Q: The target is a bacterial dinitrogenase iron-molybdenum cofactor biosynthesis domain-containing protein.

Target sequence: MKIAITAETSQGLDSQVAQHFGHAPYFILVDIEDGAVTATRDIANPFAEAHQPGEIPEFIRQQNAEVMLSGGMGGRAIEFFTQAGIKTATGATGTVRESLEKYLGGTLVAAAPCAESVAHGHG

Starting minibinder: NSLLVSEEDEREVLELFRGDSFARRFARWFFRELRAIGSMSREDAERRFSQIREAVRSVRLEDPEARRLMERILASAYAEWRRSQ

Modelled complex:
């Protein structure tokens, strides 16, 4: 299984998770086999400064990622990932390692496209 | 400054990607990164060249001529940078 995580720095599993999906300067790509990390790769986000909807999801798809973890992600991005067959999870905080452990342990909630795209203005 | 890549190189690559906004954005990032190399320390520049190389290897671009051109530009830029160290 291959998981992509948005990162503010390029320090592998010690990188800080990026809070804004579309402007994350890096992605950390993590290979998981039998519940264990087997490899990591730090890759620059070529689309961090400017992009059209769908360009980042397509770039992540090209990395063969099956899951996209981020601190936050807009509903449109979630829709593009869903159409690409890539699972999403938001609410990641701290280091990439910490967020990965939470995801694998089931404490990060997978985002739903319709729920994420609904306006949240009323409490 | 202009030793590693030229505006002409960028225009040539972008022309090959006409009509492909994904590839054009990737190419603009590629040239921006290469232009920033000259202001970096030796260690940072080596790391940045490695990151650019991995991105070019991992991205899928539809035009094979444009891909080969970017690969040649990257190899030439690295060789020129190495000679200047």
């Amino acid at each position: 299984m291959k998981i992509a995580i948005t990162a503010e720095t390029s320090q592998g599993l010690d990188s800080q998770v990026a809070q804004h999906f579309g402007h994350a300067p890096y992605f950390i790509l993590v290979d998981i086999e039998d519940g264990a990390v087997t490899a990591t790769r730090d890759i620059a986000n070529p689309f961090a400064e400017a992009h059209q909807p769908g360009e980042i999801p397509e770039f992540i798809r090209q990395q063969n990622a099956e899951v996209m973890l981020s601190g936050g992600m807009g509903g449109r991005a979630i829709e593009f990932f869903t159409q690409a067959g890539i699972k999403t999870a938001t609410g990641a905080t701290g280091t990439v390692r910490e967020s990965l452990e939470k995801y694998l342990g089931g404490t990060l909630v997978a985002a739903a496209p319709c729920a994420e795209s609904v306006a949240h203005g009323h409490g | 400054n202009s030793l590693l890549v030229s505006e002409e190189d960028e225009r040539e690559v972008l022309e090959l990607f006409r009509g492909d906004s994904f590839a054009r954005r990737f190419a603009r990032w590629f040239f921006r990164e290469l232009r920033a190399i000259g202001s970096m320390s030796r260690e940072d520049a080596e790391r940045r060249f490695s990151q650019i190389r991995e991105a070019v290897r991992s991205v899928r671009l539809e035009d094979p001529e444009a891909r080969r051109l970017m690969e040649r530009i990257l190899a030439s830029a690295y060789a020129e940078w190495r000679r200047s160290q």

A: Every structure and binding outcome here is a computer prediction, not a measurement.

Q: The first step puts histidine in place of the binder's Trp29, which rests against target Ala44 and Pro46 from helix 2. How does that edit rate?

A: Harmful to binding, most likely, so the starting design stays the running best. The model no longer places the binder with confidence. A smaller, more polar ring probably covers this nonpolar patch less well.

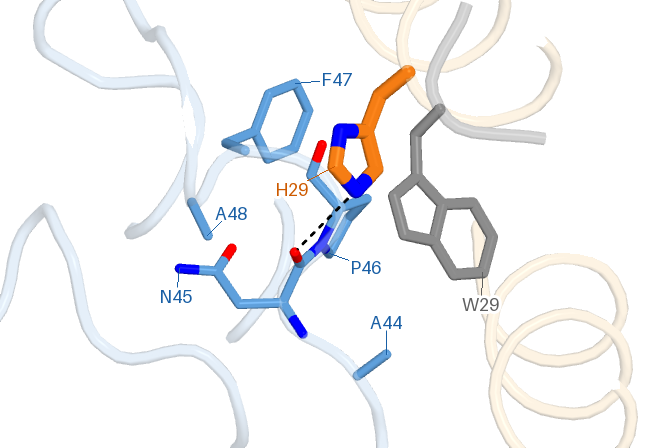
Histidine (orange) in place of Trp29 (gray), with target residues including Ala44 and Pro46 in blue. Dashes in these pictures mark polar contacts in a single prediction; some don't hold up in repeat predictions, and the text doesn't count them.

Q: Next come glycine in place of Ser21, which grazes target Glu55, and tyrosine in place of Arg25, which forms a salt bridge with Glu55 and lies against target Phe47, Ala50 and His51. What happens to complex formation?

A: It is predicted to be disfavoured, and both edits are dropped. No reliable binding position emerges. Glycine may loosen helix 2, or the rigid tyrosine ring may fit poorly, but the effects cannot be separated.

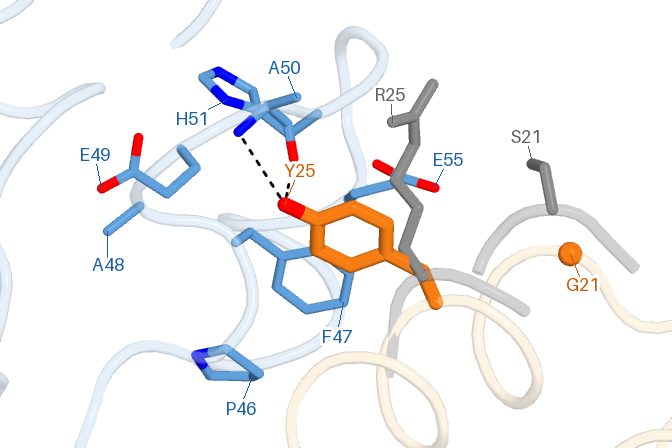
Tyrosine in place of Arg25 and glycine in place of Ser21, with target Phe47, His51 and Glu55.

Q: Ala55, in the binder's helix 3, has no lasting contact with the target. Which way does valine in its place push binding?

A: Sharply upward in the prediction, making this the running best. Val55 nestles against target Ile43, Ala44, Pro46 and Phe59. Its branched side chain seems to fill a hydrophobic space that alanine is too short to reach.

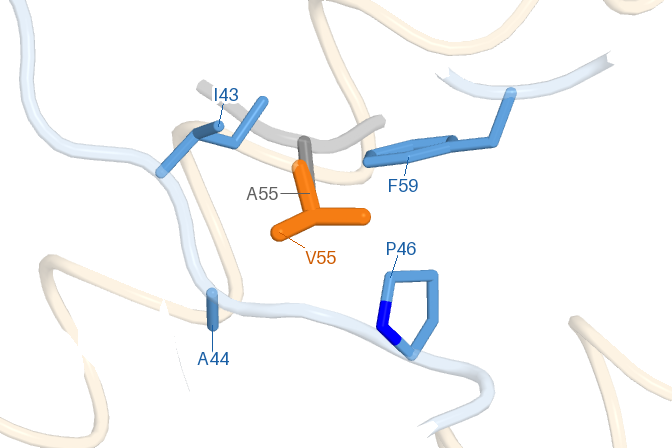
Valine in place of Ala55, with target Ile43, Ala44, Pro46 and Phe59.

Q: Now take alanine in place of Ile37, asparagine in place of Glu54 and serine in place of Arg57. Only Glu54 engages the target, lying against Arg41 and Ile43 and pairing with Arg41's charge. Is binding kept, gained or lost?

A: A gain is expected, and all three edits join the running best. Asn54 hydrogen-bonds to target Arg41 and the backbone of Asp42, while Ala37 and Ser57 make no steady contact. The short amide may suit this exposed strand, but no single edit can take the credit.

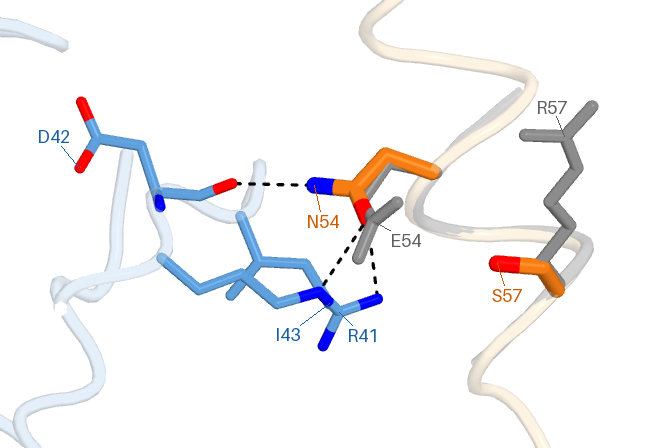
Asparagine in place of Glu54 and serine in place of Arg57, with target Arg41, Asp42 and Ile43.

Q: Suppose glutamate returns in place of Asn54, which holds those hydrogen bonds, along with leucine in place of Phe17 and arginine in place of Ser76, both clear of the target. Worse or better?

A: Most likely neither, so the running best stands. Glu54 regains its salt bridge and earlier packing, the other two stay clear, and binder Phe22 picks up target Gln62. Either residue appears workable at 54, which casts doubt on asparagine as the source of the previous gain.

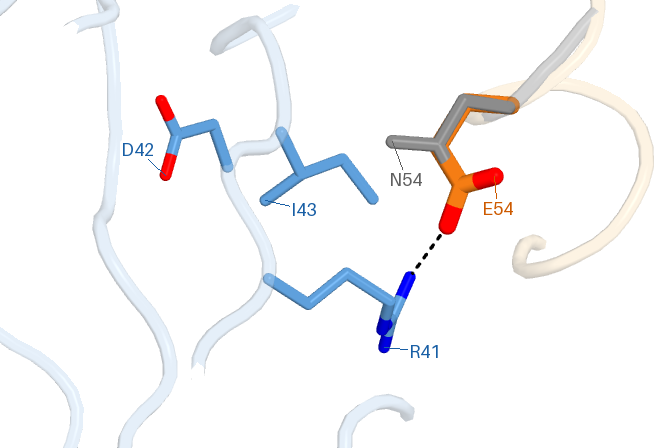
Glutamate in place of Asn54, with target Arg41, Asp42 and Ile43.

Q: Does arginine in place of Ser76 alone, at that noncontacting site in helix 4, strengthen binding?

A: No, predicted binding stays about the same, and the edit is left out. Arg76 finds no steady partner on the target either.

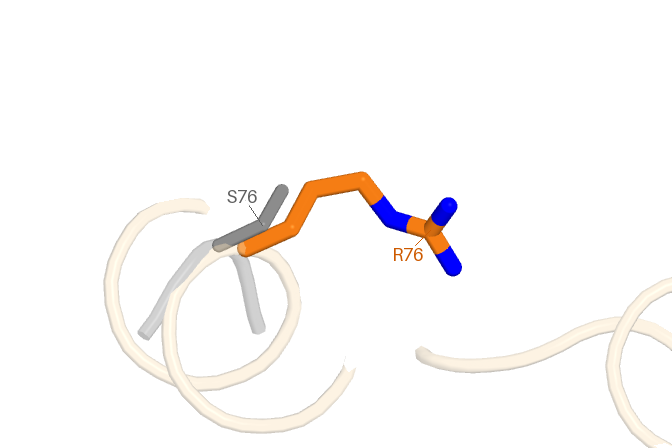
Arginine in place of Ser76, with no target residue near enough to draw.

Q: How would you rate lysine in place of Arg32, which forms a salt bridge with target Glu49, together with histidine in place of Asn54, the partner of target Arg41 and Asp42?

A: Very harmful, most likely, and neither is kept. Lys32 preserves the salt bridge. His54 leans on Arg41 and hydrogen-bonds to it but loses the Asp42 backbone. Glutamate lacks that bond too, so its loss is an insufficient explanation. The ring may fit awkwardly, though lysine could share the blame.

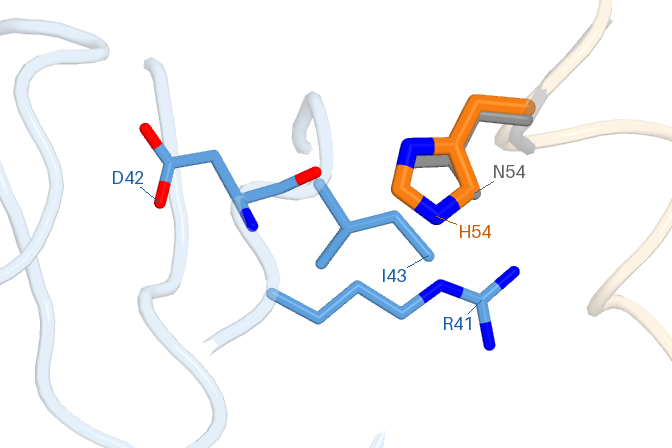
Histidine in place of Asn54, with target Arg41, Asp42 and Ile43.

Q: Leu3 sits in the binder's opening loop, with no regular target contact. What does proline in its place do to complex formation?

A: It is predicted to leave it essentially unaffected, and Leu3 stays. Pro3 also makes no contact, and a loop near the chain's end can probably absorb its rigidity.

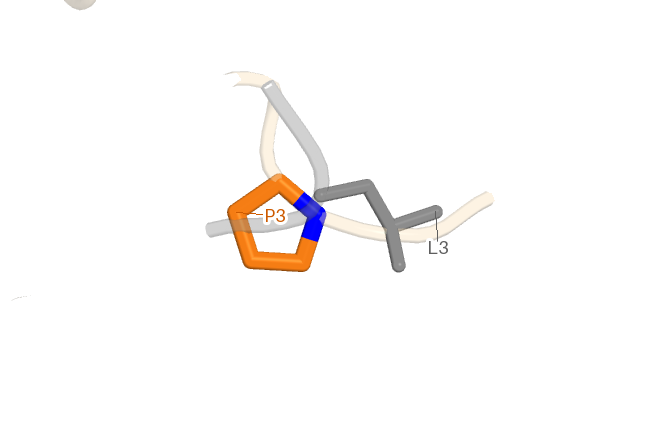
Proline in place of Leu3, with no target residue within drawing range.

Q: In which direction does glycine in place of Arg25 move binding, given arginine's contacts with target Phe47, Ala50, His51 and Glu55?

A: Hardly anywhere in the prediction, so the running best holds. Gly25 only brushes Phe47 and Glu55. Binder Phe26 lets go of target Pro46, while Phe22 gains target Gln62. Despite looking important, the arginine and its salt bridge apparently add little overall.

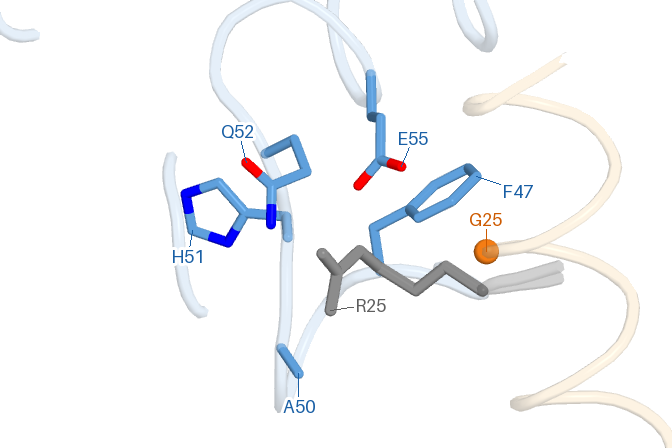
Glycine in place of Arg25, with target Phe47, Ala50, His51 and Glu55.

Q: Phe22, in helix 2, sits among target Phe47, Glu55, Glu58 and Phe59. With isoleucine in its place, is binding kept, gained or lost?

A: A heavy loss is expected, so Phe22 stays. The model cannot settle on a bound arrangement. Isoleucine is hydrophobic but probably lacks the reach and flat face needed beside the target's aromatic rings.

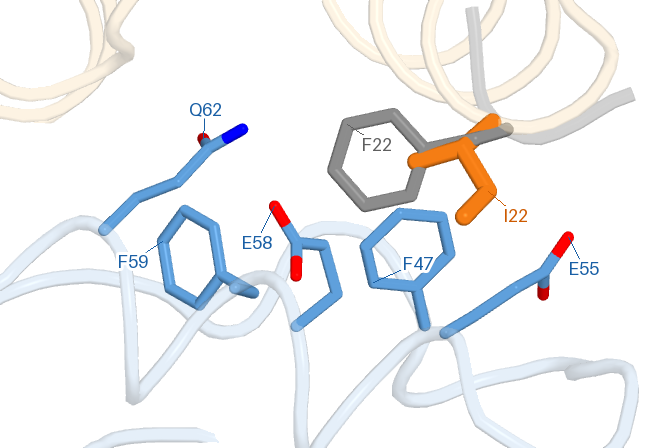
Isoleucine in place of Phe22, with target Phe47, Glu55, Glu58 and Phe59.

Q: Consider valine in place of Ser21, which skims target Glu55, and leucine in place of Gln51, which skims target Ser10 and Tyr26. Does binding get worse or better?

A: Much worse, most likely, and both are discarded. The binder's placement becomes uncertain. Each edit puts a hydrophobic group near polar ones, which may be costly, but such light contacts do not really explain the size of the drop.

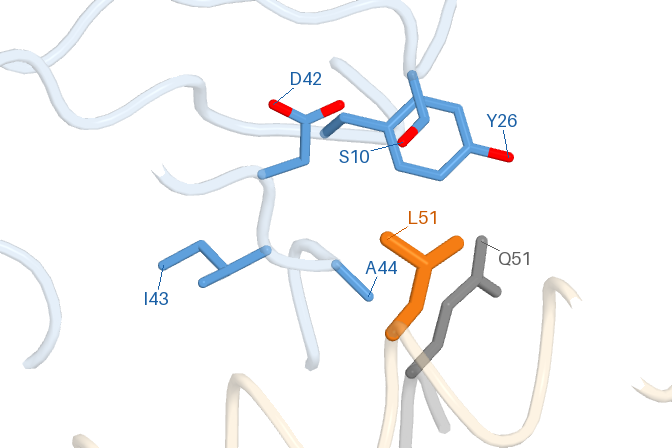
Leucine in place of Gln51, with target Ser10, Tyr26 and Asp42 to Ala44.

Q: The next step has leucine in place of Ser2, which is off the interface, and serine in place of Arg25, which spans target Phe47, Ala50, His51 and Glu55. Does it strengthen binding?

A: Yes, the prediction improves, and both enter the running best. Ser25 touches Phe47 and hydrogen-bonds to Glu55, while Leu2 makes no steady contact. Binder Phe22 gains target Gln62, and Arg32 loses its salt bridge with target Glu49. Serine may offer Glu55 a partner without a long, flexible chain, though Leu2 could also contribute.

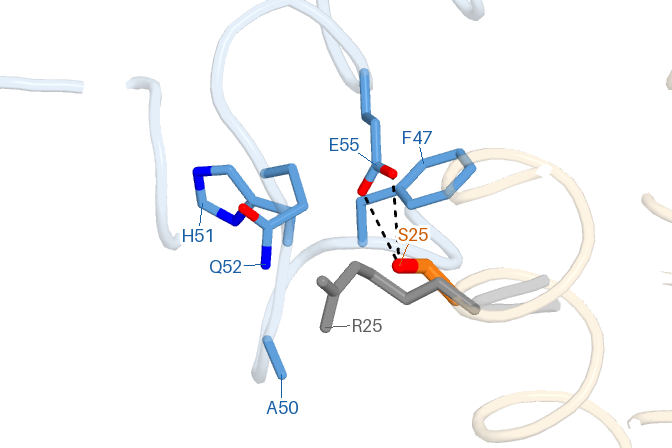
Serine in place of Arg25, with target Phe47, His51 and Glu55.

Q: Binder Arg60, in a loop, rests on target Gln62, makes a backbone hydrogen bond with it and lies near target Arg61. How do you rate isoleucine in its place, plus glycine in place of the noncontacting Arg67?

A: Beneficial, most likely, and this becomes the running best. Ile60 keeps both Gln62 interactions, and Gly67 stays clear. Binder Ser58 gains a hydrogen bond to target Arg41 and a backbone one with Gln63. Binder Phe26 loses target Pro46, and Val55 loses target Phe59. Relief of repulsion from Arg61 is a plausible reason, although neither edit is tested alone.

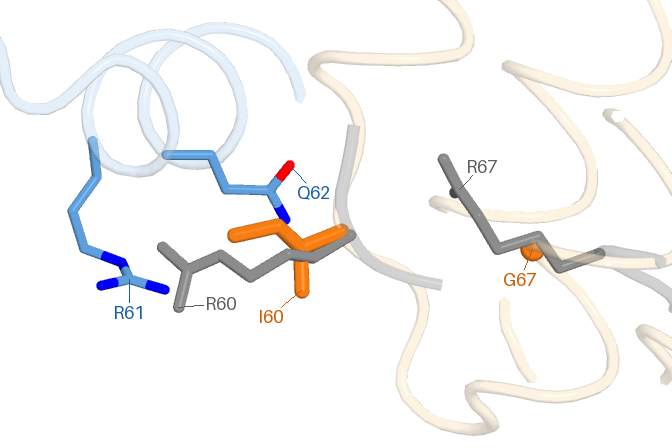
Isoleucine in place of Arg60 and glycine in place of Arg67, with target Arg61 and Gln62.

Q: What is the forecast for leucine in place of Val55, which touches target Ile43, Ala44 and Pro46, with valine in place of Ile60, beside target Gln62?

A: Complex formation is predicted to be strongly disfavoured, and neither edit stays. Val60 retains the Gln62 contacts. Leu55 keeps Ala44 and Pro46 but trades Ile43 for target Phe59, and binder Phe26 regains Pro46. Binder Asn54 and Ser58 lose their hydrogen bonds to the target's Arg41–Asp42 strand. The longer leucine may wedge helix 3 away, though valine's share is unknown.

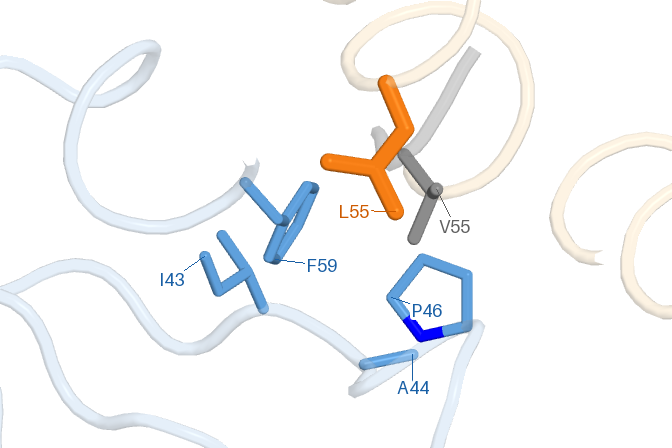
Leucine in place of Val55, with target Ile43, Ala44, Pro46 and Phe59.

Q: Phe22 now contacts target Phe47, Glu55, Glu58, Phe59 and Gln62, with a backbone hydrogen bond to Glu55. Which way does isoleucine in its place push binding in this setting?

A: Steeply downward in the prediction, so it is dropped again. No trustworthy complex appears, suggesting that the intervening gains cannot make up for the missing ring.

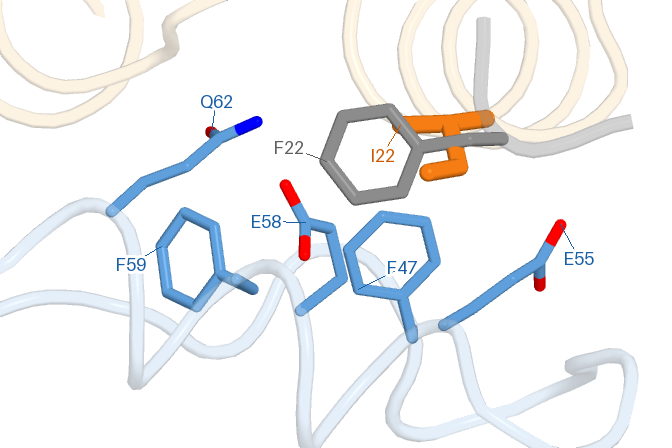
Isoleucine in place of Phe22, with target Phe47, Glu55, Phe59 and Gln62.

Q: And with histidine in place of Phe22, amid those same target residues, is binding kept, gained or lost?

A: A large loss is likely, and the running best is unchanged. The docking is again uncertain. Histidine is flat but smaller and polar, so the site appears to need size and hydrophobicity as well as a ring.

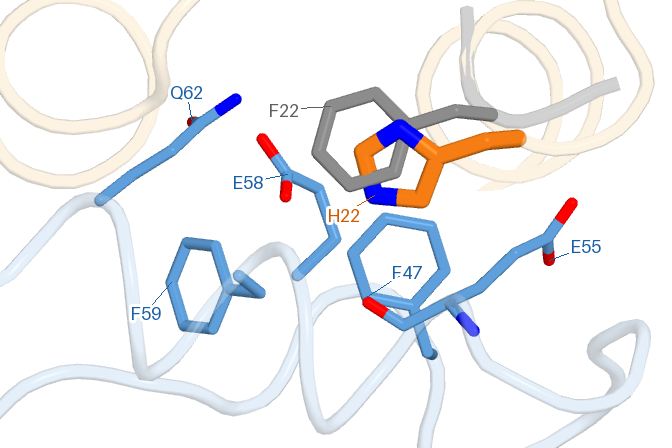
Histidine in place of Phe22, overlaid on the earlier design's pose, with target Phe47, Glu55 and Phe59.

Q: Take glutamate in place of Asn54, which bonds to target Arg41 and Asp42, and glutamate in place of Ile60, which contacts target Gln62. Worse or better?

A: Most likely neither, and the pair is not adopted. Glu54 forms a salt bridge with target Arg41, and Glu60 forms one with target Arg61 while keeping Gln62. Binder Val55 regains target Phe59, while Ser58 loses Arg41 and changes how it bonds to target Gln63. Exposed salt bridges may only just repay the water and other interactions they displace.

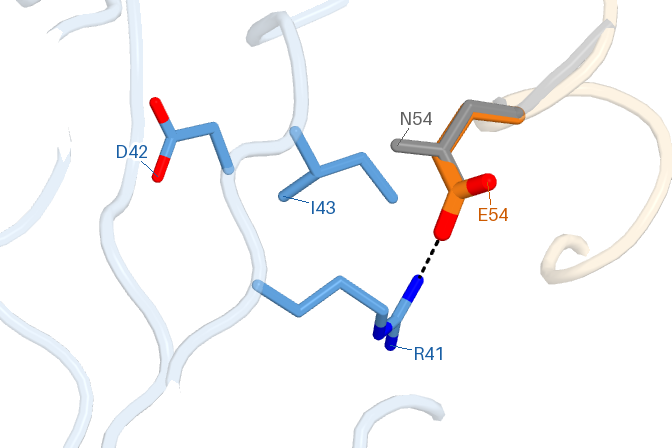
Glutamate in place of Asn54, with target Arg41, Asp42 and Ile43.

Q: Now come aspartate in place of Ser21, lysine in place of Arg32 and tyrosine in place of Gln51. Ser21 hydrogen-bonds to target Glu55, Arg32 leans on target Glu49, and Gln51 grazes target Tyr26. Is binding strengthened?

A: No, it is predicted to be far weaker, and none is retained. The model finds no dependable fit. Aspartate could repel Glu55 and tyrosine could crowd the interface edge, but the cause is not isolated.

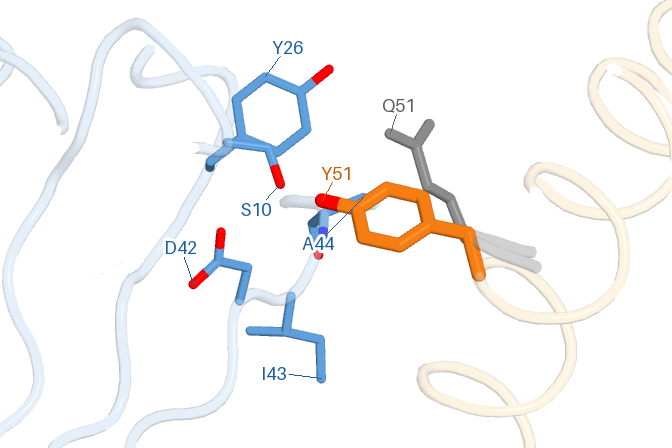
Tyrosine in place of Gln51, with target Ser10, Tyr26 and Asp42 to Ala44.

Q: Which design comes out best overall?

A: The one from step 13, with far better predicted binding than the start and a confidently modelled interface. It carries Leu2, Ser25, Ala37, Asn54, Val55, Ser57, Ile60 and Gly67.

Final sequence: NLLLVSEEDEREVLELFRGDSFARSFARWFFRELRAAGSMSREDAERRFSQIRNVVSSVILEDPEAGRLMERILASAYAEWRRSQ

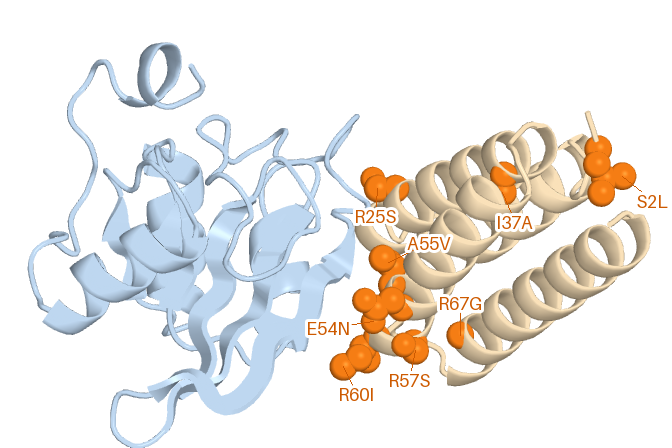
The final complex, with the target pale blue, the binder pale orange and side chains that differ from the start as orange spheres.

Q: What does this target want from a binder?

A: The predictions favour a closely fitted hydrophobic centre: binder Phe22 against target Phe47 and Phe59, Trp29 on target Pro46, and Val55 against target Ile43, Ala44 and Pro46. Binder Phe26 and Val59 add packing on target Phe47 and Phe59, respectively.

Around that centre, they favour serines at binder positions 21 and 25 facing target Glu55, and asparagine or glutamate at 54, with Ser58, facing target Arg41. At 60, isoleucine or glutamate appears suitable beside target Arg61 and Gln62, and positive charge less so. Extra salt bridges bring no clear predicted advantage.

The predictions argue against smaller or more polar replacements for Phe22 and Trp29, and against alanine at 55. Leucine at 55, histidine at 54, tyrosine at 25, lysine at 32 and replacements for Ser21 or Gln51 also call for caution, though each fares poorly only in combination with other edits.